A phenylalanine at the end of a target helix is the landmark of this site: the starting binder gathers around its ring from the first helix, the third helix and a loop. The target is an RNA polymerase sigma-70 factor of the ECF subfamily from Chitinophaga, and the binder is a 68-residue minibinder. All structures and binding effects here are computational predictions, with no experimental measurements behind them.

Target sequence: MEDQLWSAIRNNDQAAFTAVYKACYQLLFADGFRRCADKDLVKDCIHELFLEIWHSRQQLPPVEHVAAYLKTRLKRKIWKEAEKLQRHPTVADPETRVKEMEYPYEELLIRLQSKQEIAEKVRRAMQQLTQRQVEIIRMKFFENRSYEEISRLTTTTTRTVYNQVYDSLKILRKYLKLLFII

Starting binder: SAFEEFLAIILLALIFEDRVRENGLSDEEKERFRSIFRSRIDEFARENPGEPGANRTLRRLFRRVRRL

Backbone model:
């Protein structure tokens, strides 16, 4: 789909240009904000990137993955713009990135294909859980145990087990959205 | 590890369910996700036949995903 739209942009199709912009904006913002915790700078760089794409559209190279190509150009633009303004890019904290990013569904589908990349991001998200939380998640889902069995194995109440499962999944969802991939 | 791969599949499905409930998805988008999810579940089962609890959980989850 993006390959067809990219080709159409090269042939002066404004509707294709708008479609690519809309499809890619959220993933570009998430990537850029991760690199530089200045949302206005990131937004300006994204807009300038797309203006450059439109102005040079007839000279654009064919690309295998449009989103990856755009991320590479955005990275360079953010660094150049931050240097020109004598700012030092800083990595945004995880809480701020979650609030500023909506996770586009199409990016999720693309990233699902790389299970090694996803597994690494899951491992990083699991670092936000306690050892007990990881044990409970493993028992509940991987071992397919009931809440009652887990409560006996962990010497706690079923209510506590339920709350731990709920909190753990909430943490994991939050961090996977921040890491942009699942 | 098998556990990390399993958990990635689980979390992907949960995020998909949240997306469907909150924003809706086209039938084409849903079908693309179901295809990818089925492929991941089948691969996990081939690589981990000795994990009956995990495979049962994924099959149950796929039935849920199909109904969305």
């Amino acid at each position: 789909m993006e390959d067809q739209l990219w080709s159409a942009i090269r042939n002066n199709d404004q509707a294709a240009f708008t479609a690519v912009y809309k499809a890619c904006y959220q993933l570009l913002f998430a990537d850029g904000f991760r690199r530089c915790a200045d949302k206005d700078l990131v937004k300006d760089c994204i807009h300038e990137l797309f203006l450059e794409i439109w102005h040079s559209r007839q000279q654009l190279p064919p690309v295998e993955h449009v989103a990856a190509y755009l991320k590479t150009r955005l990275k360079r633009k953010i660094w150049k713009e931050a240097e020109k303004l004598q700012r030092h890019p800083t990595v945004a904290d995880p809480e701020t990135r979650v609030k500023e990013m909506e996770y586009p569904y199409e990016e999720l589908l693309i990233r699902l294909q790389s299970k090694q990349e996803i597994a690494e991001k899951v491992r990083r998200a699991m670092q936000q859980l306690t050892q007990r939380q990881v044990e409970i998640i493993r028992m509940k889902f991987f071992e397919n145990r009931s809440y009652e069995e887990i409560s006996r194995l962990t010497t706690t109440t079923t209510r506590t087990v339920y709350n731990q499962v709920y909190d753990s999944l909430k943490i994991l969802r939050k961090y996977l959205k921040l890491l942009f991939i699942i | 590890s098998a556990f990390e791969e399993f958990l990635a599949i689980i979390l992907l499905a949960l995020i998909f369910e949240d997306r469907v409930r909150e924003n809706g998805l086209s039938d084409e988008e849903k079908e693309r996700f179901r295809s990818i999810f089925r492929s991941r579940i089948d691969e996990f089962a081939r690589e981990n036949p000795g994990e009956p609890g995990a495979n049962r959980t994924l099959r149950r989850l796929f039935r849920r995903v199909r109904r969305l």

That phenylalanine is target F142, touched by binder F3, F6, E51 and A54. Binder helix 1 continues across target V122, M126, L172 and L176, while helix 2 reaches target Q113 and K115. Each variant makes one mutation in the template, meaning the best binder so far.

What happens if we reverse a charge on helix 2, with R to E at position 32?

Prediction: The mutation is predicted to weaken binding. Neither side chain keeps a stable contact with the target, although binder L12 gains one with target F180. These contacts do not explain the loss. We keep R32.

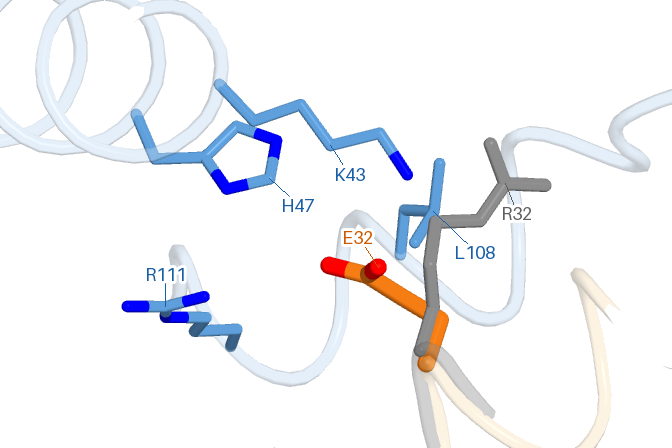
R to E at position 32, with the old binder overlaid on the new pose, the old side chain gray, the new one orange, and target K43, H47, L108 and R111 blue. Only one of the repeated predictions is pictured each time, with dashes for its possible hydrogen bonds; the discussion ignores those that don't recur across predictions.

How about exchanging a ring for a flexible chain, with F to M at position 37?

Prediction: Predicted affinity is essentially unchanged. This helix 2 position has no lasting contact with the target as either residue, so F37 stays.

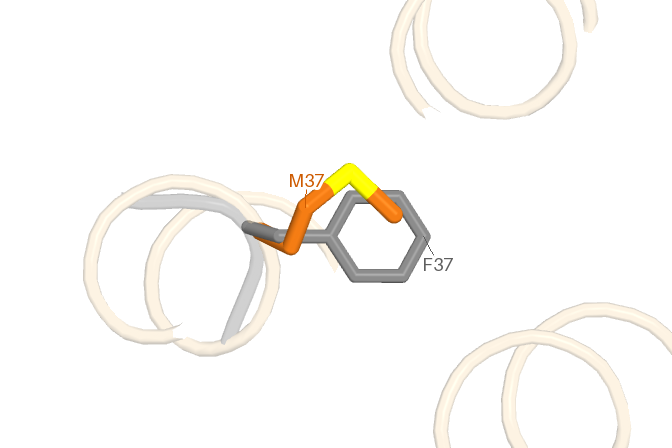
F to M at position 37, with the old binder overlaid on the new pose and no target residue near enough to draw.

What does a bulkier side chain on helix 1 do, as in L to W at position 14?

Prediction: The change is computed to be neutral. Tryptophan rests against target L169 and R173, just as leucine does. There seems to be room for the large ring, but it finds no new partner, and the template keeps L14.

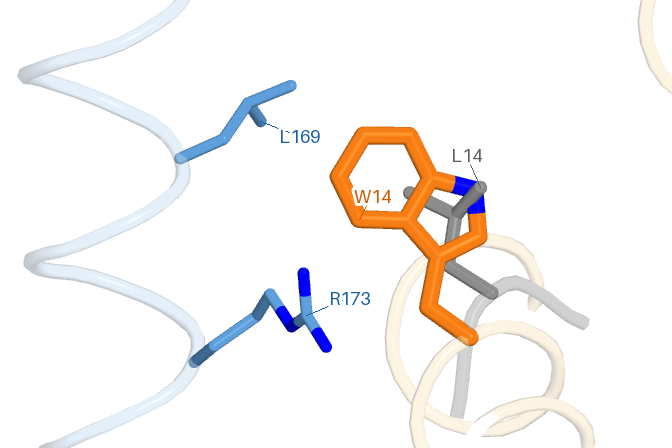
L to W at position 14, beside target L169 and R173.

Does a branched aliphatic side chain make a difference, with F to L at position 37?

Prediction: Binding is predicted to stay about the same. Like phenylalanine and methionine, leucine does not consistently engage the target, which suggests that the choice among them matters little to the interface. F37 remains.

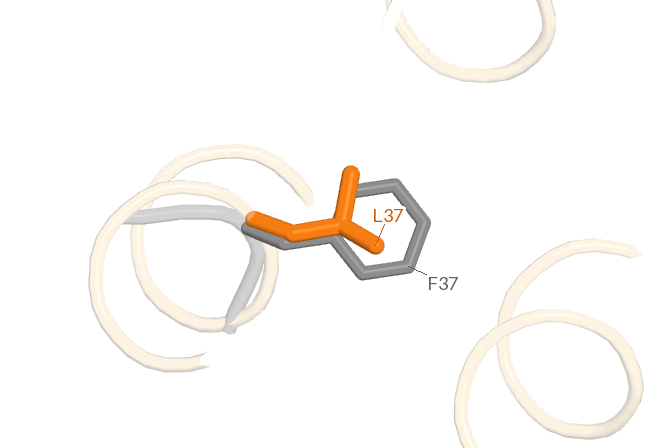
F to L at position 37, with the old binder superimposed on the new pose and no target residue within drawing range.

What follows from lengthening a helix 3 side chain, with A to M at position 54?

Prediction: This variant is a far poorer predicted binder. Binder A54 lies against target F142, and their backbones share a hydrogen bond. With methionine the binder cannot be placed reliably, so we have no new contacts to read. A backbone hydrogen bond requires close approach, which a longer side chain may obstruct. A54 stays.

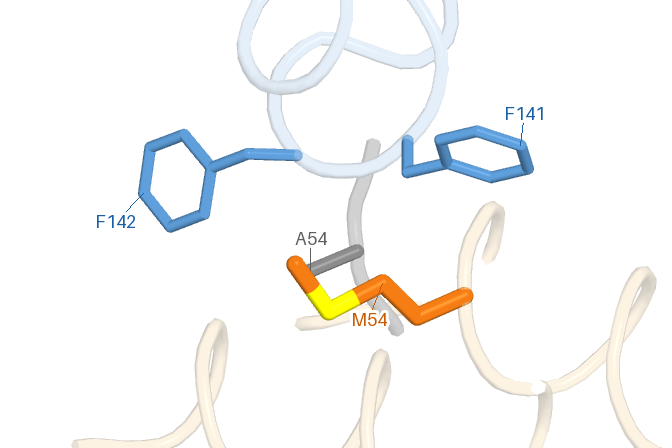
A to M at position 54, with target F141 and F142.

Suppose we put a charge on helix 1, with L to R at position 12: which way does binding go?

Prediction: The mutation is predicted to improve binding. L12 has no steady partner, whereas R12 lies against target I110 and F180. Arginine has a long hydrocarbon stem, which can plausibly cover these nonpolar residues while its charged tip stays exposed.

Elsewhere, binder E4 loses its contact with target R123, and binder E43 its salt bridge to target K115. Like charges also draw close: binder R21 to target R173, and binder E28 to target E102. The gain apparently outweighs these costs, and R12 enters the template.

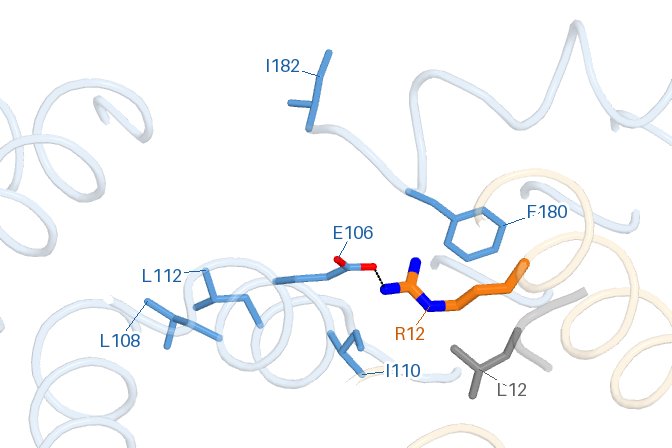
L to R at position 12, among target E106, L108, I110, L112, F180 and I182.

What do you expect from an aromatic ring on the same helix, with I to F at position 10?

Prediction: Predicted affinity is higher. Both residues contact target F141, so the partner is the same. The likely difference is the fit, since one aromatic ring can offer another a broad face or a favorable edge. F10 is carried forward with R12.

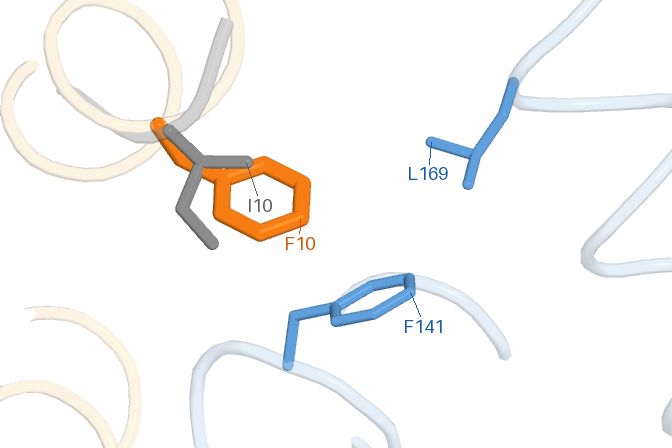
I to F at position 10, next to target F141 and L169.

And if we trim away one carbon, with L to V at position 11?

Prediction: The variant is an equivalent predicted binder. From helix 1, valine reaches target L172 and L176 as leucine does, so this nonpolar patch seems to accept either size. We keep L11.

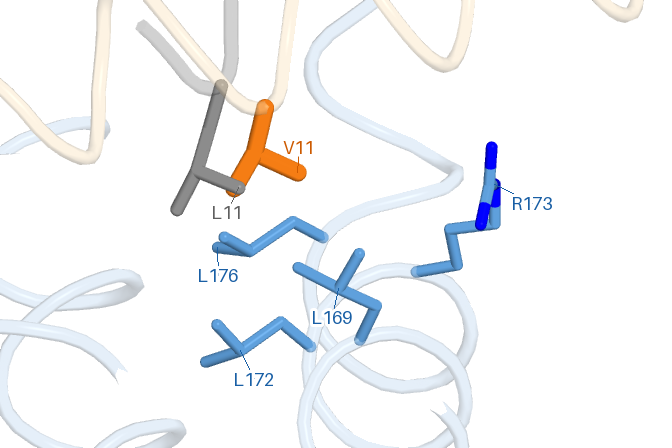
L to V at position 11, facing target L169, L172, R173 and L176.

How does trading an acid for a polar ring turn out, with D to Y at position 18?

Prediction: The exchange is computed to be unfavorable. D18, on helix 1, forms a salt bridge with target R173. Tyrosine instead leans on target K177 and hydrogen bonds to it. The pose shifts, with binder F10 gaining target L169 and binder L14 losing target R173. The new contacts probably fail to repay the lost charge pair, and D18 stays.

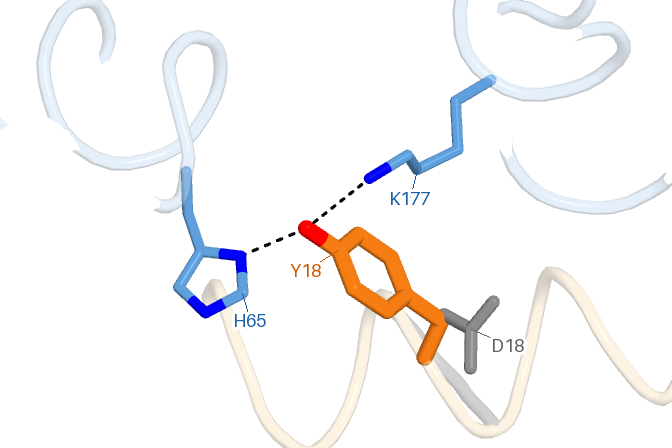
D to Y at position 18, with the old binder overlaid on the new pose and target H65 and K177 drawn.

What if we remove a side chain altogether, with A to G at position 8?

Prediction: Glycine is predicted to strengthen binding. A8 only grazes target I118 and V122, and G8 grazes these and F180. Farther away, binder F33 now meets target I182, and binder E43 settles against target K115. Glycine usually costs a helix some stability, but losing the methyl group may let helix 1 seat more comfortably. G8 joins F10 and R12 in the template.

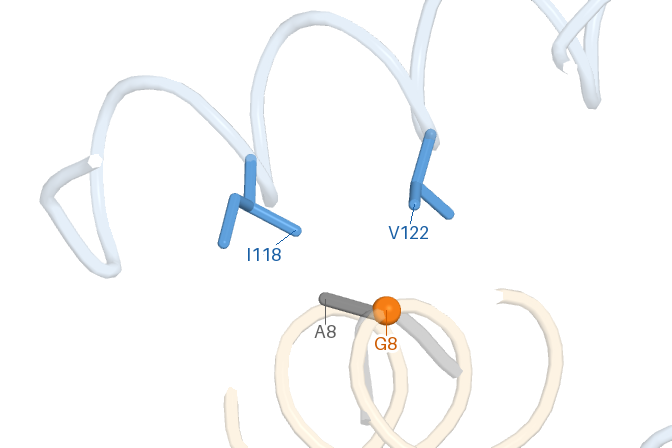
A to G at position 8, opposite target I118 and V122.

Where does a large ring late in helix 1 take us, with R to W at position 19?

Prediction: Predicted affinity is lower. R19 brushes target I182, while tryptophan finds no stable partner. Contacts also disappear along the helix, between binder E4 and target M126, binder E5 and target K115, and binder L14 and target L169. The mutation may disturb how the whole helix sits. We retain R19.

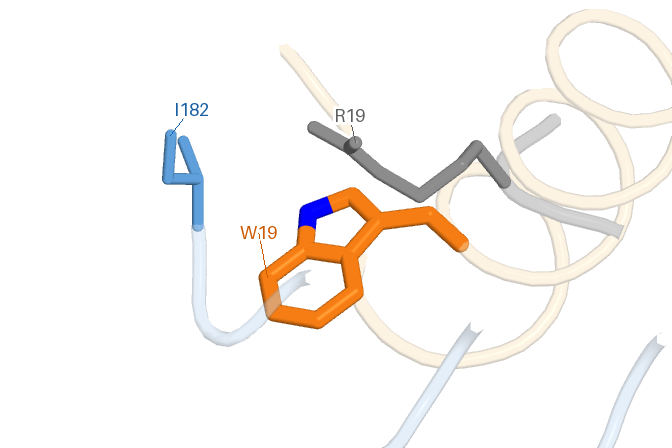
R to W at position 19, near target I182.

What is the effect of an amide in helix 1, with I to N at position 15?

Prediction: Asparagine is predicted to impair binding. I15 nestles among target L176, K177, F180 and I182. N15 keeps the L176 contact and hydrogen bonds to the backbone of target I182. Binder I36 gains target E107, but binder L14 loses target L169 and R173, and binder F33 loses target I182. A hydrogen bond seems poor compensation for nonpolar packing here, so I15 stays.

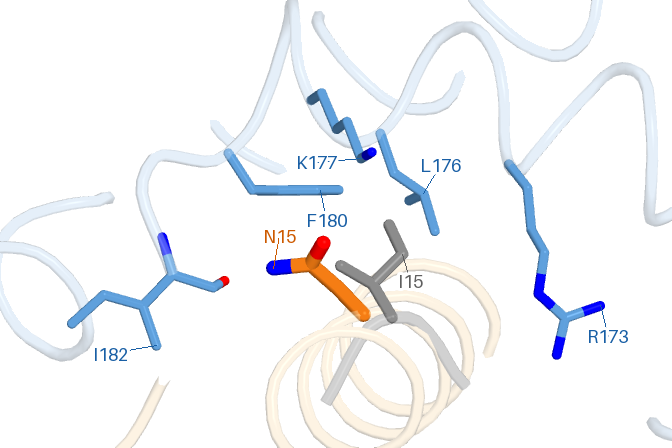
I to N at position 15, surrounded by target R173, L176, K177, F180 and I182.

How does a side chain branched like isoleucine fare, with I to T at position 15?

Prediction: This variant is a poorer predicted binder than the template. In place of isoleucine's broad packing, threonine only skims target L176 and F180. Binder L14 also parts from target L169, and binder E43 stops resting against target K115. Both replacements are smaller and more polar, suggesting that this pocket favors hydrophobic bulk. We keep I15.

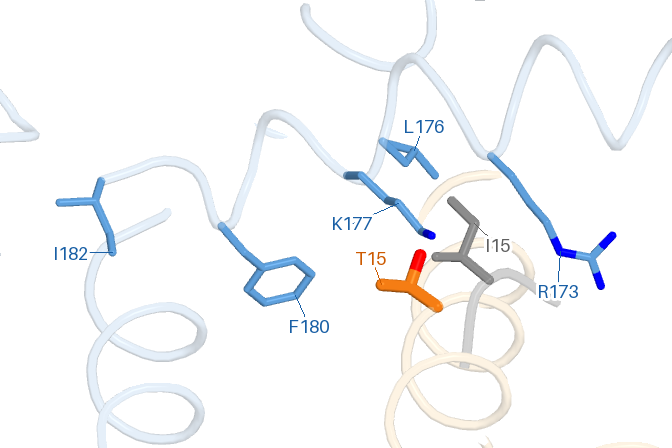
I to T at position 15, with target R173, L176, K177, F180 and I182.

Now that the template carries G8, F10 and R12, what comes of A to M at position 54?

Prediction: The mutation is again computed to be strongly unfavorable. M54 touches target F142 but lacks alanine's backbone hydrogen bond to it. Binder A2 and F6 both lose target F142, though binder F10 gains target L169. This supports the inference that extra bulk pries the binder away from the ring. A54 is retained.

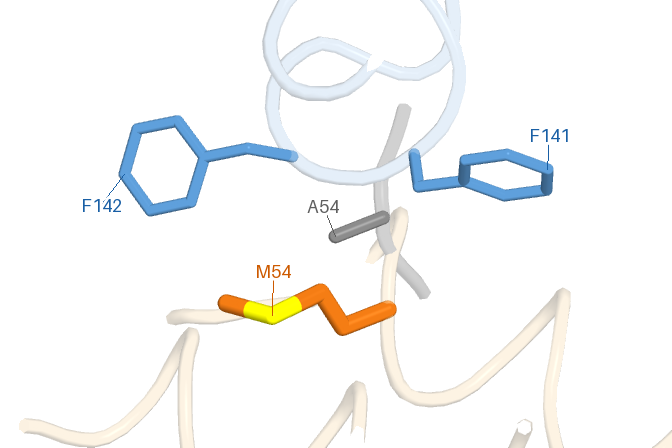
A to M at position 54, beside target F141 and F142.

What would you expect from adding a ring to helix 1, with G to F at position 8?

Prediction: Binding is predicted to weaken. Phenylalanine presses on target I118, V122 and F180, which glycine hardly reaches. Binder E4 trades target M126 for V122, while binder E5 and E43 lose their packing against target K115. Since glycine outperforms both alanine and phenylalanine, a side chain here may act as a wedge, making local contacts at the expense of others. G8 stays.

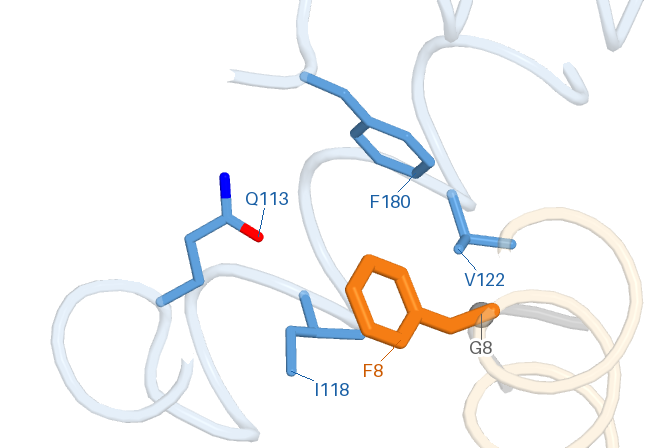
G to F at position 8, among target Q113, I118, V122 and F180.

What does a charge reversal on helix 3 do, with R to E at position 56?

Prediction: Predicted affinity hardly moves. Either residue makes only glancing contact with target N144, and binder E4 loses target M126 without evident cost. Charge seems to matter little at this edge of the site, and R56 remains.

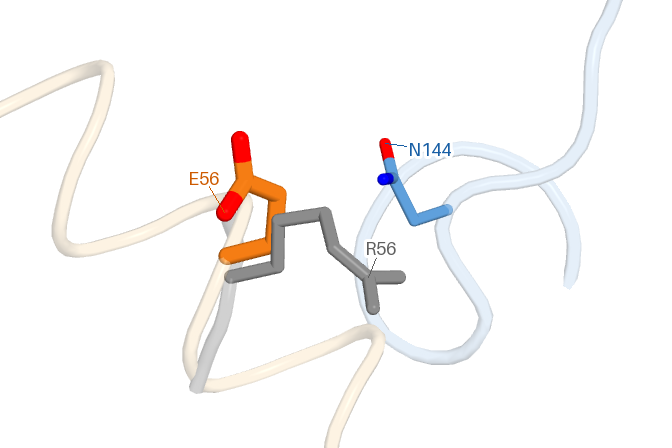
R to E at position 56, near target N144.

The best design overall combines A to G at position 8, I to F at position 10 and L to R at position 12. It is a far better predicted binder than the start, and its interface is modelled with confidence.

Final binder: SAFEEFLGIFLRALIFEDRVRENGLSDEEKERFRSIFRSRIDEFARENPGEPGANRTLRRLFRRVRRL

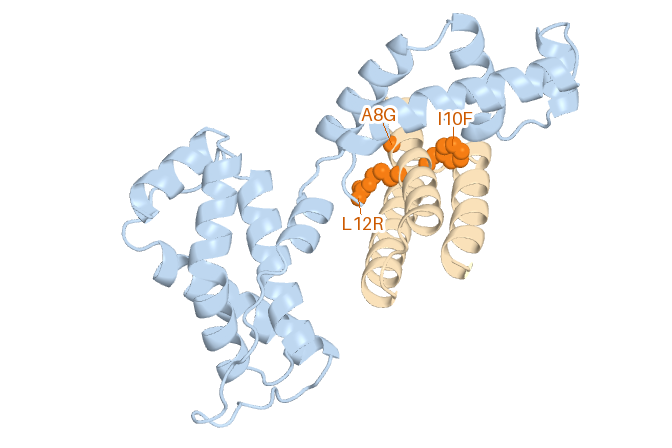
The final complex, with the target pale blue, the binder pale orange and the side chains that differ from the start as orange spheres.

So what does this target want from a binder? The predictions favor a largely nonpolar face on helix 1. Binder F3, F6 and L7, which no variant tests, together cover target V122, M126, F141 and F142. An aromatic ring is preferred at position 10, against target F141, and a bulky hydrophobic side chain at position 15, among target L176, F180 and I182. Positions 11 and 14 tolerate the nonpolar alternatives tried. Arginine is favored at position 12, where in the final model it touches target F180 and hydrogen bonds to the backbone of target I181.

Around this face, the predictions favor keeping binder D18 paired with target R173, along with binder R19 and R32, the latter forming a salt bridge with target E107 in the final model. They also favor very small residues where the chains appear to approach closely: glycine at position 8, and alanine at position 54 with its backbone hydrogen bond to target F142. What they advise against is bulk at positions 8 and 54, small polar residues at position 15, and rings in place of the charges at positions 18 and 19.